Shaping a minibinder to a PatA-like domain

The binder covers a surface that runs from a set of strands, bearing aromatic and aliphatic side chains, across to neighboring loops and helices. That surface belongs to a PatA-like N-terminal domain-containing protein from Deferribacter, and the sequence used here may be just one domain of it.

Target: MVRKVEHYWKSRSYIYLLRDGEKILNATGNVISRIGDIAVRKGYITENQLRKALEIQQKAPFIRLGEILVEQGFINERQLEEIINEQIKEALQLIDNWEYCNYEEKIL

Starting binder, a helical protein of 81 residues: GPNLEKLADKLIEAGASPLEILYELIVFVYDQEPSDYLKKVFDKNHDKLVAAVKADDKEKIRKIVKEMQEEIDKIEEELNQ

Predicted structure:
Amino acid sequence: MVRKVEHYWKSRSYIYLLRDGEKILNATGNVISRIGDIAVRKGYITENQLRKALEIQQKAPFIRLGEILVEQGFINERQLEEIINEQIKEALQLIDNWEYCNYEEKIL
Amino acid sequence: GPNLEKLADKLIEAGASPLEILYELIVFVYDQEPSDYLKKVFDKNHDKLVAAVKADDKEKIRKIVKEMQEEIDKIEEELNQ
Repeated sequence: MVRKVEHYWKSRSYIYLLRDGEKILNATGNVISRIGDIAVRKGYITENQLRKALEIQQKAPFIRLGEILVEQGFINERQLEEIINEQIKEALQLIDNWEYCNYEEKIL
Repeated sequence: GPNLEKLADKLIEAGASPLEILYELIVFVYDQEPSDYLKKVFDKNHDKLVAAVKADDKEKIRKIVKEMQEEIDKIEEELNQ
């Protein structure tokens, strides 16, 4: 399977997808809901737990927030997968709504 | 605050492509709950970063990230009491 980064943008909005073959592993960008916000909205964590995880990340900034949430026991791996899938779904819906946009990709 | 310069340097040393570097910088910033100033600095420089990616120019990316980090550090210093 070949990993690829895809970059979609229109005006001031940008979205990046990480793919492995046809599977999308991650979606990020300035219009994508953040992992912490989704976790709170789904009721998986409280605002206080999110704040605590962000404080930990501030001291270890290269560890992803989702990993910190799992390591702290605030969510499990399945809940993290659900959150990431929601970000991906949101990204695909936004790209579809654009109808046309700028595009660039790079095989990793 | 975030350390964009350290992340970019690590990725360059690891042999990451320009687009991979940009992707990882975006993941790093938006994985957090970025303050308005951090988001603004990144959004302001996004087009320059994209242009450097298209030029396959890792050193240009490093320079842009260094400038962004200097701006972030200055703002955070002013906010730090």

All structures and outcomes here are computer predictions, with no binding measured. Each design modifies the parent, the best binder so far, and is compared with it. Changed residues are always the binder's, and the partners they touch are the target's.

The first design makes the change E20D in helix 2, where Glu20 rests against the target's Leu108. It is predicted to destabilize the complex. Asp20 still reaches Leu108, so the contacts offer little explanation, though a shorter side chain may cover the leucine less well.

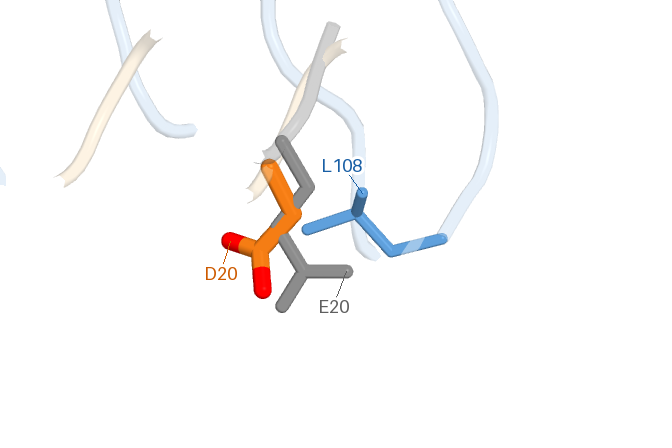
E20D beside Leu108, with the old side chain in gray, the new one in orange and target residues in blue. In every panel, a dashed line is a polar contact in that particular model; only those that persist from model to model count as bonds in the text.

Next come I26R and F28H, also in helix 2. Ile26 lies against the target's Tyr14, Tyr16 and Thr28, and Phe28 against Pro61 and Phe62. The pair is predicted to destabilize the complex severely, and the binder cannot be placed with confidence. Putting polar groups into these largely hydrophobic spots is a plausible cause, but either change could be responsible.

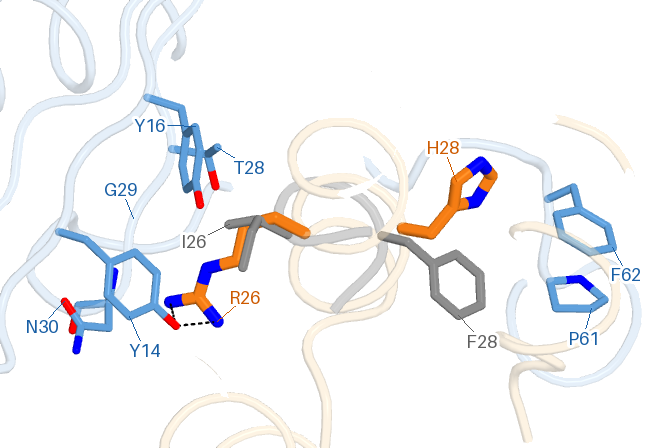
I26R and F28H with the target's Tyr14, Tyr16, Thr28, Pro61 and Phe62.

D31N alters the end of helix 2, where Asp31 hydrogen bonds to the target's Gln57 and the backbone of Leu65 and sits against Arg64. The prediction is a less stable complex. Asn31 only grazes these residues, and the hydrogen bonds disappear. Since the shapes are so similar, the charge probably matters: a carboxylate is a strong acceptor for a backbone NH.

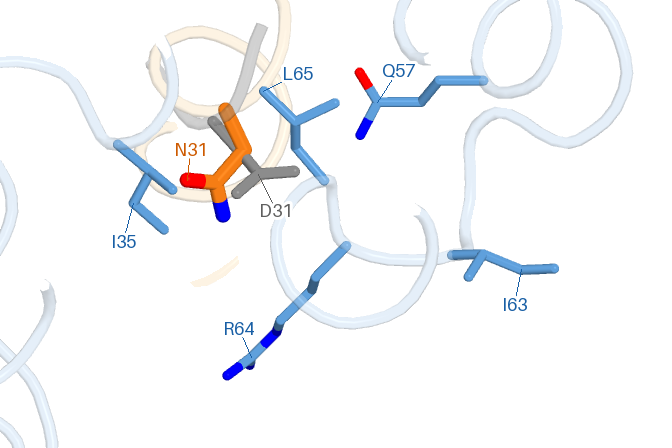
D31N among the target's Ile35, Gln57, Arg64 and Leu65.

D31E revisits that site together with E24R, which replaces a glutamate salt-bridged to the target's Arg64. Together they are predicted to destabilize the complex. Glu31 keeps the bonds to Gln57 and Leu65, while Arg24 bonds to the backbone of Phe62 instead of pairing with Arg64. The lost salt bridge may be the cost, or the longer acid may shift the fit.

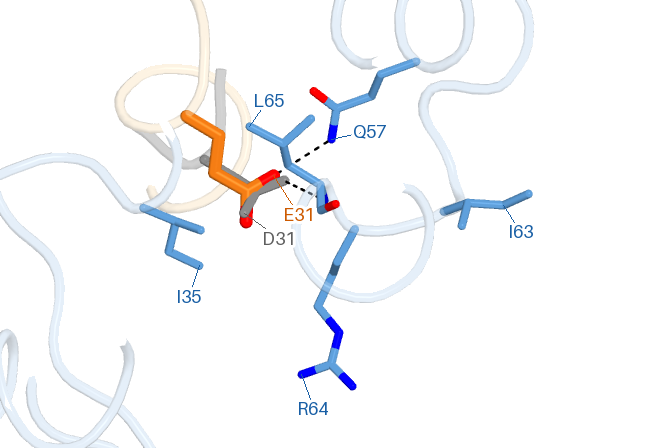
D31E with the target's Gln57, Arg64 and Leu65.

In helix 3, K39Q and K44E replace lysines that have no lasting contact with the target. This design is predicted to stabilize the complex and becomes the parent. Gln39 hydrogen bonds to the target's Arg34, while Glu44 finds no regular partner. Removing positive charge near an arginine could help, although the effects of the two changes cannot be separated.

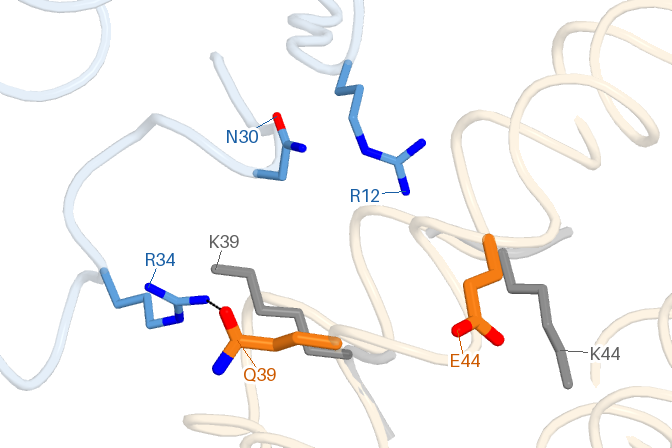
K39Q and K44E with the target's Arg12, Asn30 and Arg34.

S35N changes a serine in the loop after helix 2 that makes no consistent target contact. The complex is predicted to lose stability. Asn35 has no partner either. Nearby binder backbone gains bonds to Arg34, while the binder's Asp43 loses one to the target's Asn30, and these shifts give no clear explanation.

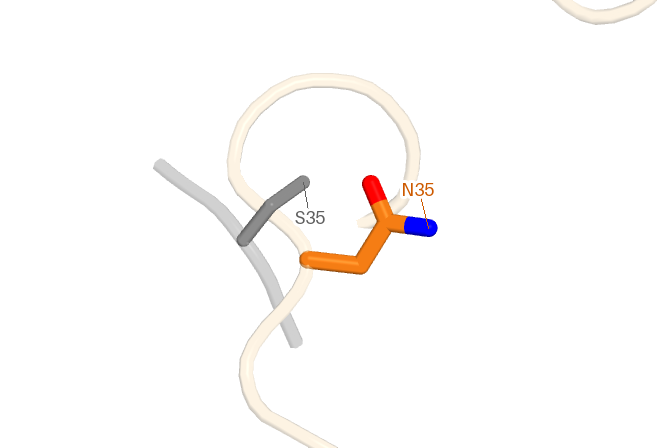
S35N, with no target residue close enough to be drawn.

Back in helix 2, V27I and F28L alter a valine touching the target's Thr28 and Arg64 and the phenylalanine facing Pro61 and Phe62. A large destabilization is predicted. Ile27 keeps the valine's partners, but Leu28 merely brushes Pro61. That points toward the missing aromatic ring, though crowding from isoleucine remains possible.

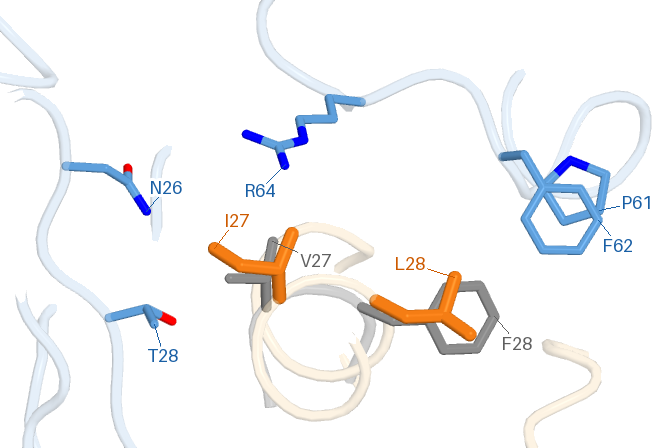
V27I and F28L near the target's Thr28, Pro61, Phe62 and Arg64.

S17E sits in the loop before helix 2, where Ser17 touches the target's Lys106. It is predicted to stabilize the complex and is carried forward. Glu17 forms a salt bridge with Lys106 and also reaches Leu108, so both its charge and its length appear useful.

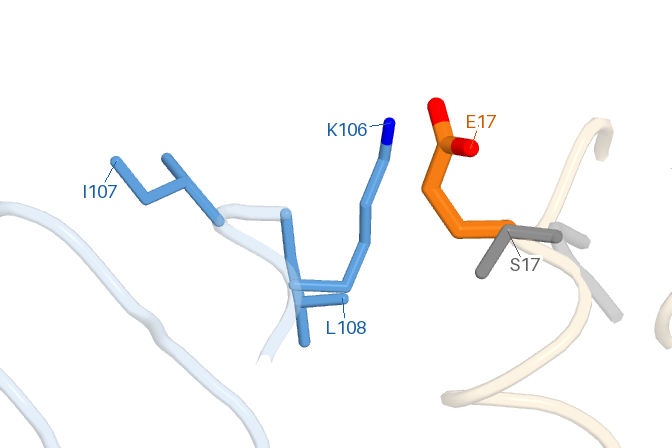
S17E beside the target's Lys106, Ile107 and Leu108.

Y30H and H46F change residues that both touch the target's Tyr14. Tyr30 also hydrogen bonds to it and lies along Gly29 and Asn30, while His46 hydrogen bonds to Tyr16. The modelled complex is strongly destabilized. His30 turns toward the target's Ile32 and Arg34, and Phe46 touches both tyrosines but cannot supply the hydrogen bond. Losing the polar links to these tyrosines may explain the result.

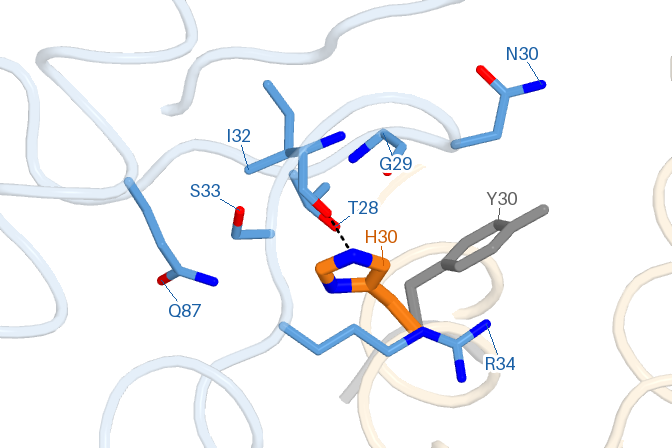
Y30H near the target's Gly29, Asn30, Ile32 and Arg34.

L19P and L22F come early in helix 2. Leu19 nestles among the target's Val5, Glu104, Glu105 and Lys106, and Leu22 meets Tyr16. Predicted stability falls sharply. The binder shifts, leaving Pro19 against Lys106 and Leu108, Phe22 without a regular partner, and Glu17 without its salt bridge. Proline probably fills the leucine's place poorly, and phenylalanine may be too bulky.

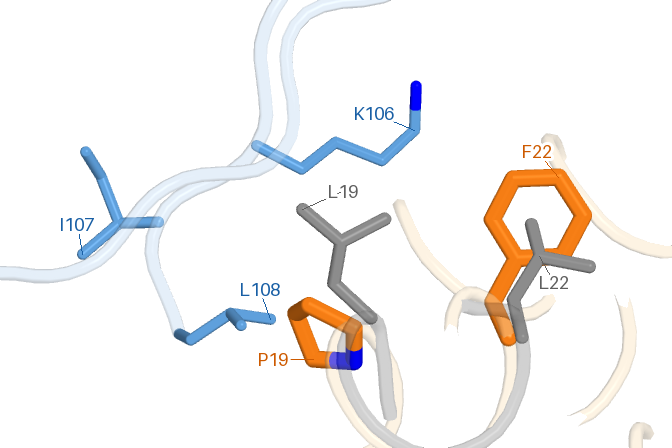
L19P and L22F near the target's Lys106, Ile107 and Leu108, with the old binder laid onto the new pose.

P34Q replaces a loop proline that leans on the target's Arg34. The predicted stability of the complex is essentially unchanged, and the parent stays. Gln34 touches the target's Leu54 instead. New hydrogen bonds around the loop may offset the contacts lost by the binder's Val27 and Phe28.

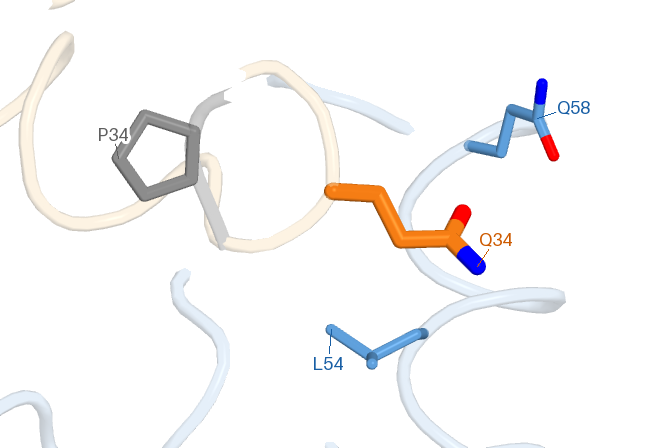
P34Q with the target's Leu54 and Gln58, the old binder laid onto the new pose.

E17A trims the glutamate that pairs with the target's Lys106 and touches Leu108. This is predicted to destabilize the complex. Ala17 still meets Lys106 but has neither the salt bridge nor the reach to Leu108. Like the original serine, it seems too short and lacks the charge.

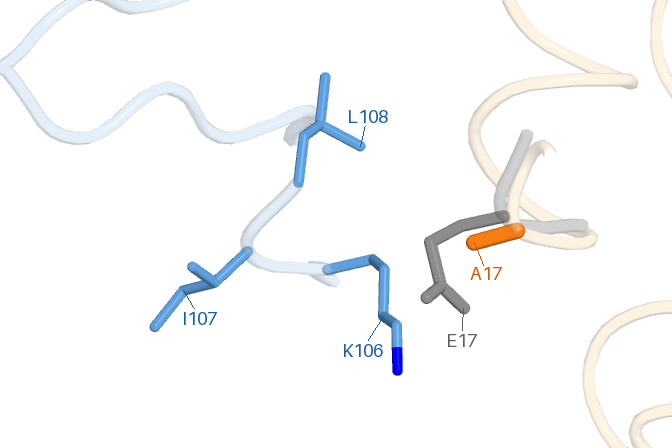
E17A beside the target's Lys106, Ile107 and Leu108.

E20D returns with L22M, changing the residues that rest on the target's Leu108 and Tyr16, respectively. The combination is predicted to destabilize the complex greatly. Both new side chains keep those partners, so the contacts do not explain the drop. E20D alone cost less in an earlier parent, which suggests that flexible methionine adds a penalty.

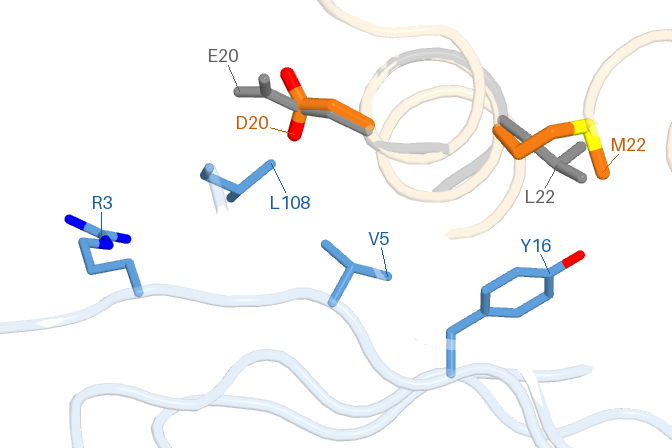
E20D and L22M with the target's Val5, Tyr16 and Leu108.

D31L and Q39Y replace the aspartate bonded to the target's Gln57 and Leu65 and a glutamine that, in this parent, has no persistent contact. A far less stable complex is predicted, with no reliable placement of the binder. Leucine cannot make the aspartate's hydrogen bonds, making it the likelier cause given the D31N result, although Tyr39 may contribute.

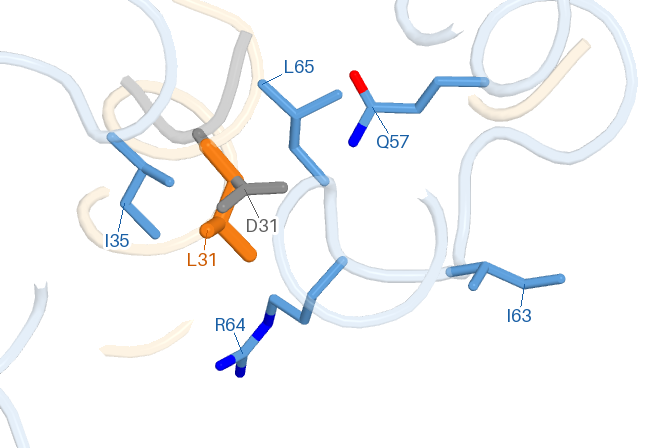
D31L near the target's Gln57, Arg64 and Leu65, with the variant laid onto the earlier design's pose.

F28N and P34I remove the ring against the target's Pro61 and Phe62 and the proline against Arg34. They are predicted to destabilize the complex substantially. Asn28 retains only Phe62, and Ile34 moves to the target's Leu54. Because position 34 tolerated glutamine, suspicion falls mainly on the loss of Phe28.

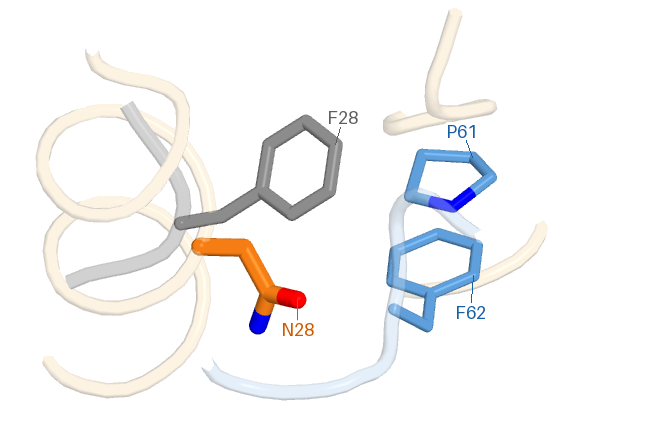
F28N facing the target's Pro61 and Phe62.

Q32D and V50N change residues with only glancing contacts: loop residue Gln32 with the target's Arg34, Leu54 and Gln57, and Val50 in helix 3 with His7. Here the prediction is a major loss of stability. Asp32 bonds to Gln57 and the Leu65 backbone, previously Asp31's partners, and the binder's Asp31 turns to the target's Thr28 and Ile35. Asn50 remains marginal, and Glu17 loses its salt bridge. The neighboring acids may compete for one site, pulling the binder out of register.

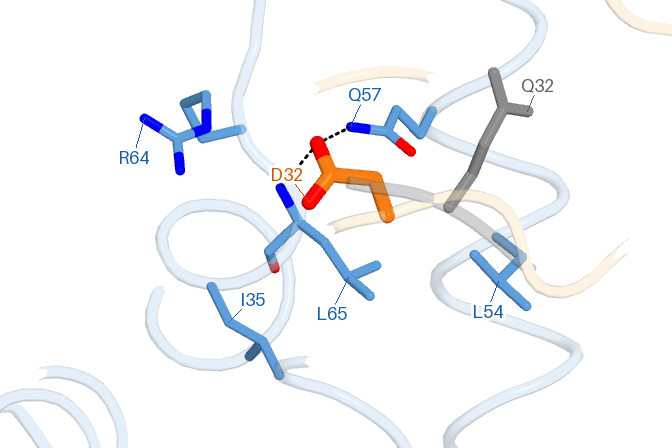
Q32D among the target's Ile35, Leu54, Gln57, Arg64 and Leu65.

I26A shrinks the isoleucine against the target's Tyr14, Tyr16 and Thr28, and S35N again replaces the loop serine with no regular partner. The pair is predicted to stabilize the complex, giving a new parent. Ala26 touches only Tyr16, and Asn35 still has no lasting contact. The binder's Tyr30 leaves Tyr14, while Gln32 bonds to Arg34 and the Pro61 backbone. A smaller residue 26 may let the binder settle differently. S35N alone was unfavorable earlier, which hints at alanine as the helpful change, but I26A is never tested alone.

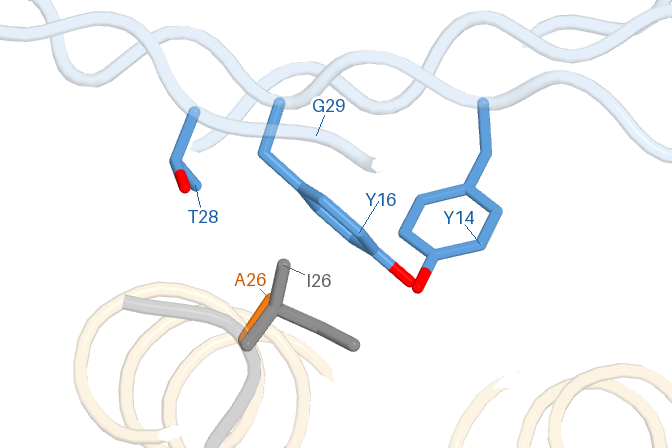
I26A with the target's Tyr14, Tyr16, Thr28 and Gly29.

Q39D and H46N both lie in helix 3. Gln39 now rests against the target's Arg34, and His46 touches Tyr14 and bonds to Tyr16. This design is predicted to destabilize the complex, even though Asp39 gains a salt bridge to Arg34 and Asn46 keeps the histidine's partners. The binder's Tyr30 loses contact with Arg34 and Gln32 its bond to Pro61, which may outweigh the new charge pair.

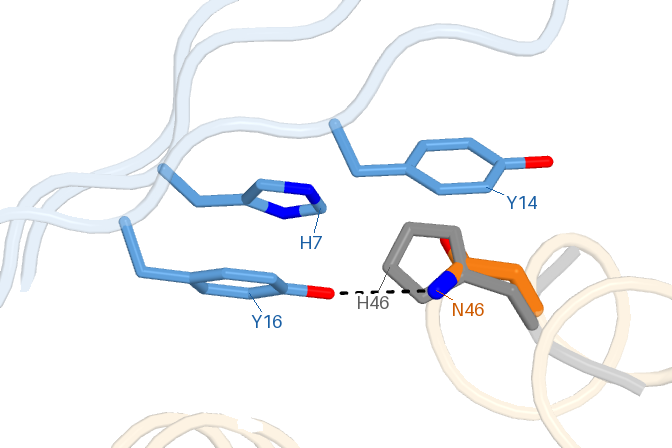
H46N near the target's His7, Tyr14 and Tyr16.

L19D and Q32L replace the leucine set among the target's Val5 and residues 104 to 106, and the glutamine bonded to Arg34 and Pro61. The predicted destabilization is large. Asp19 keeps only Lys106, and Leu32 touches Gln57 without the former hydrogen bonds. An acid probably suits neither Val5 nor the nearby target glutamates, though both changes may count.

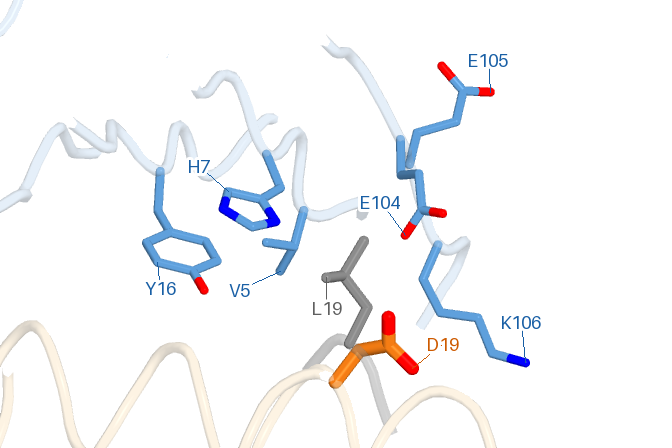
L19D among the target's Val5, Glu104, Glu105 and Lys106.

The best design overall is the parent produced by I26A and S35N, which also carries S17E, K39Q and K44E. It is predicted to form a much more stable complex than the starting binder, and its interface is modelled with confidence.

Final binder: GPNLEKLADKLIEAGAEPLEILYELAVFVYDQEPNDYLQKVFDENHDKLVAAVKADDKEKIRKIVKEMQEEIDKIEEELNQ

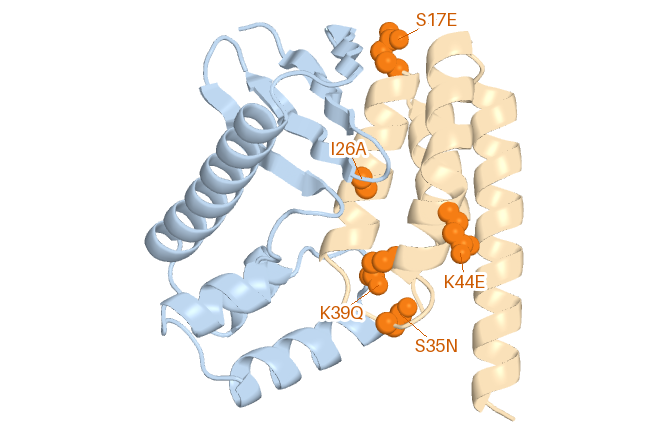
The whole final complex, with the target in pale blue, the binder in pale orange and side chains that differ from the start as orange spheres.

The predictions favor a largely hydrophobic helix 2 with polar anchors at its ends. The binder's Leu19, Leu22 and Tyr23 cover the target's strands around Val5 and Tyr16, though Tyr23 is never varied. Small Ala26 fits beside them, and aromatic Phe28 meets Pro61 and Phe62. At one end, the clearest preferences are glutamate at 17, facing Lys106, and glutamate over aspartate at 20, facing Leu108. At the other, aspartate at 31 bonds to Gln57 and the Leu65 backbone. Evidence from paired changes also favors keeping Glu24, Tyr30, Gln32 and His46, with neutral glutamine at 39 near the target's Arg34. Position 34 of the binder has some freedom.

The predictions argue against removing the charge at 31 and, less directly, against losing the ring at 28, putting proline or an acid at 19, arginine at 26, or a second acid at 32. A new salt bridge or hydrogen bond appears worthwhile only when the rest of the interface keeps its fit.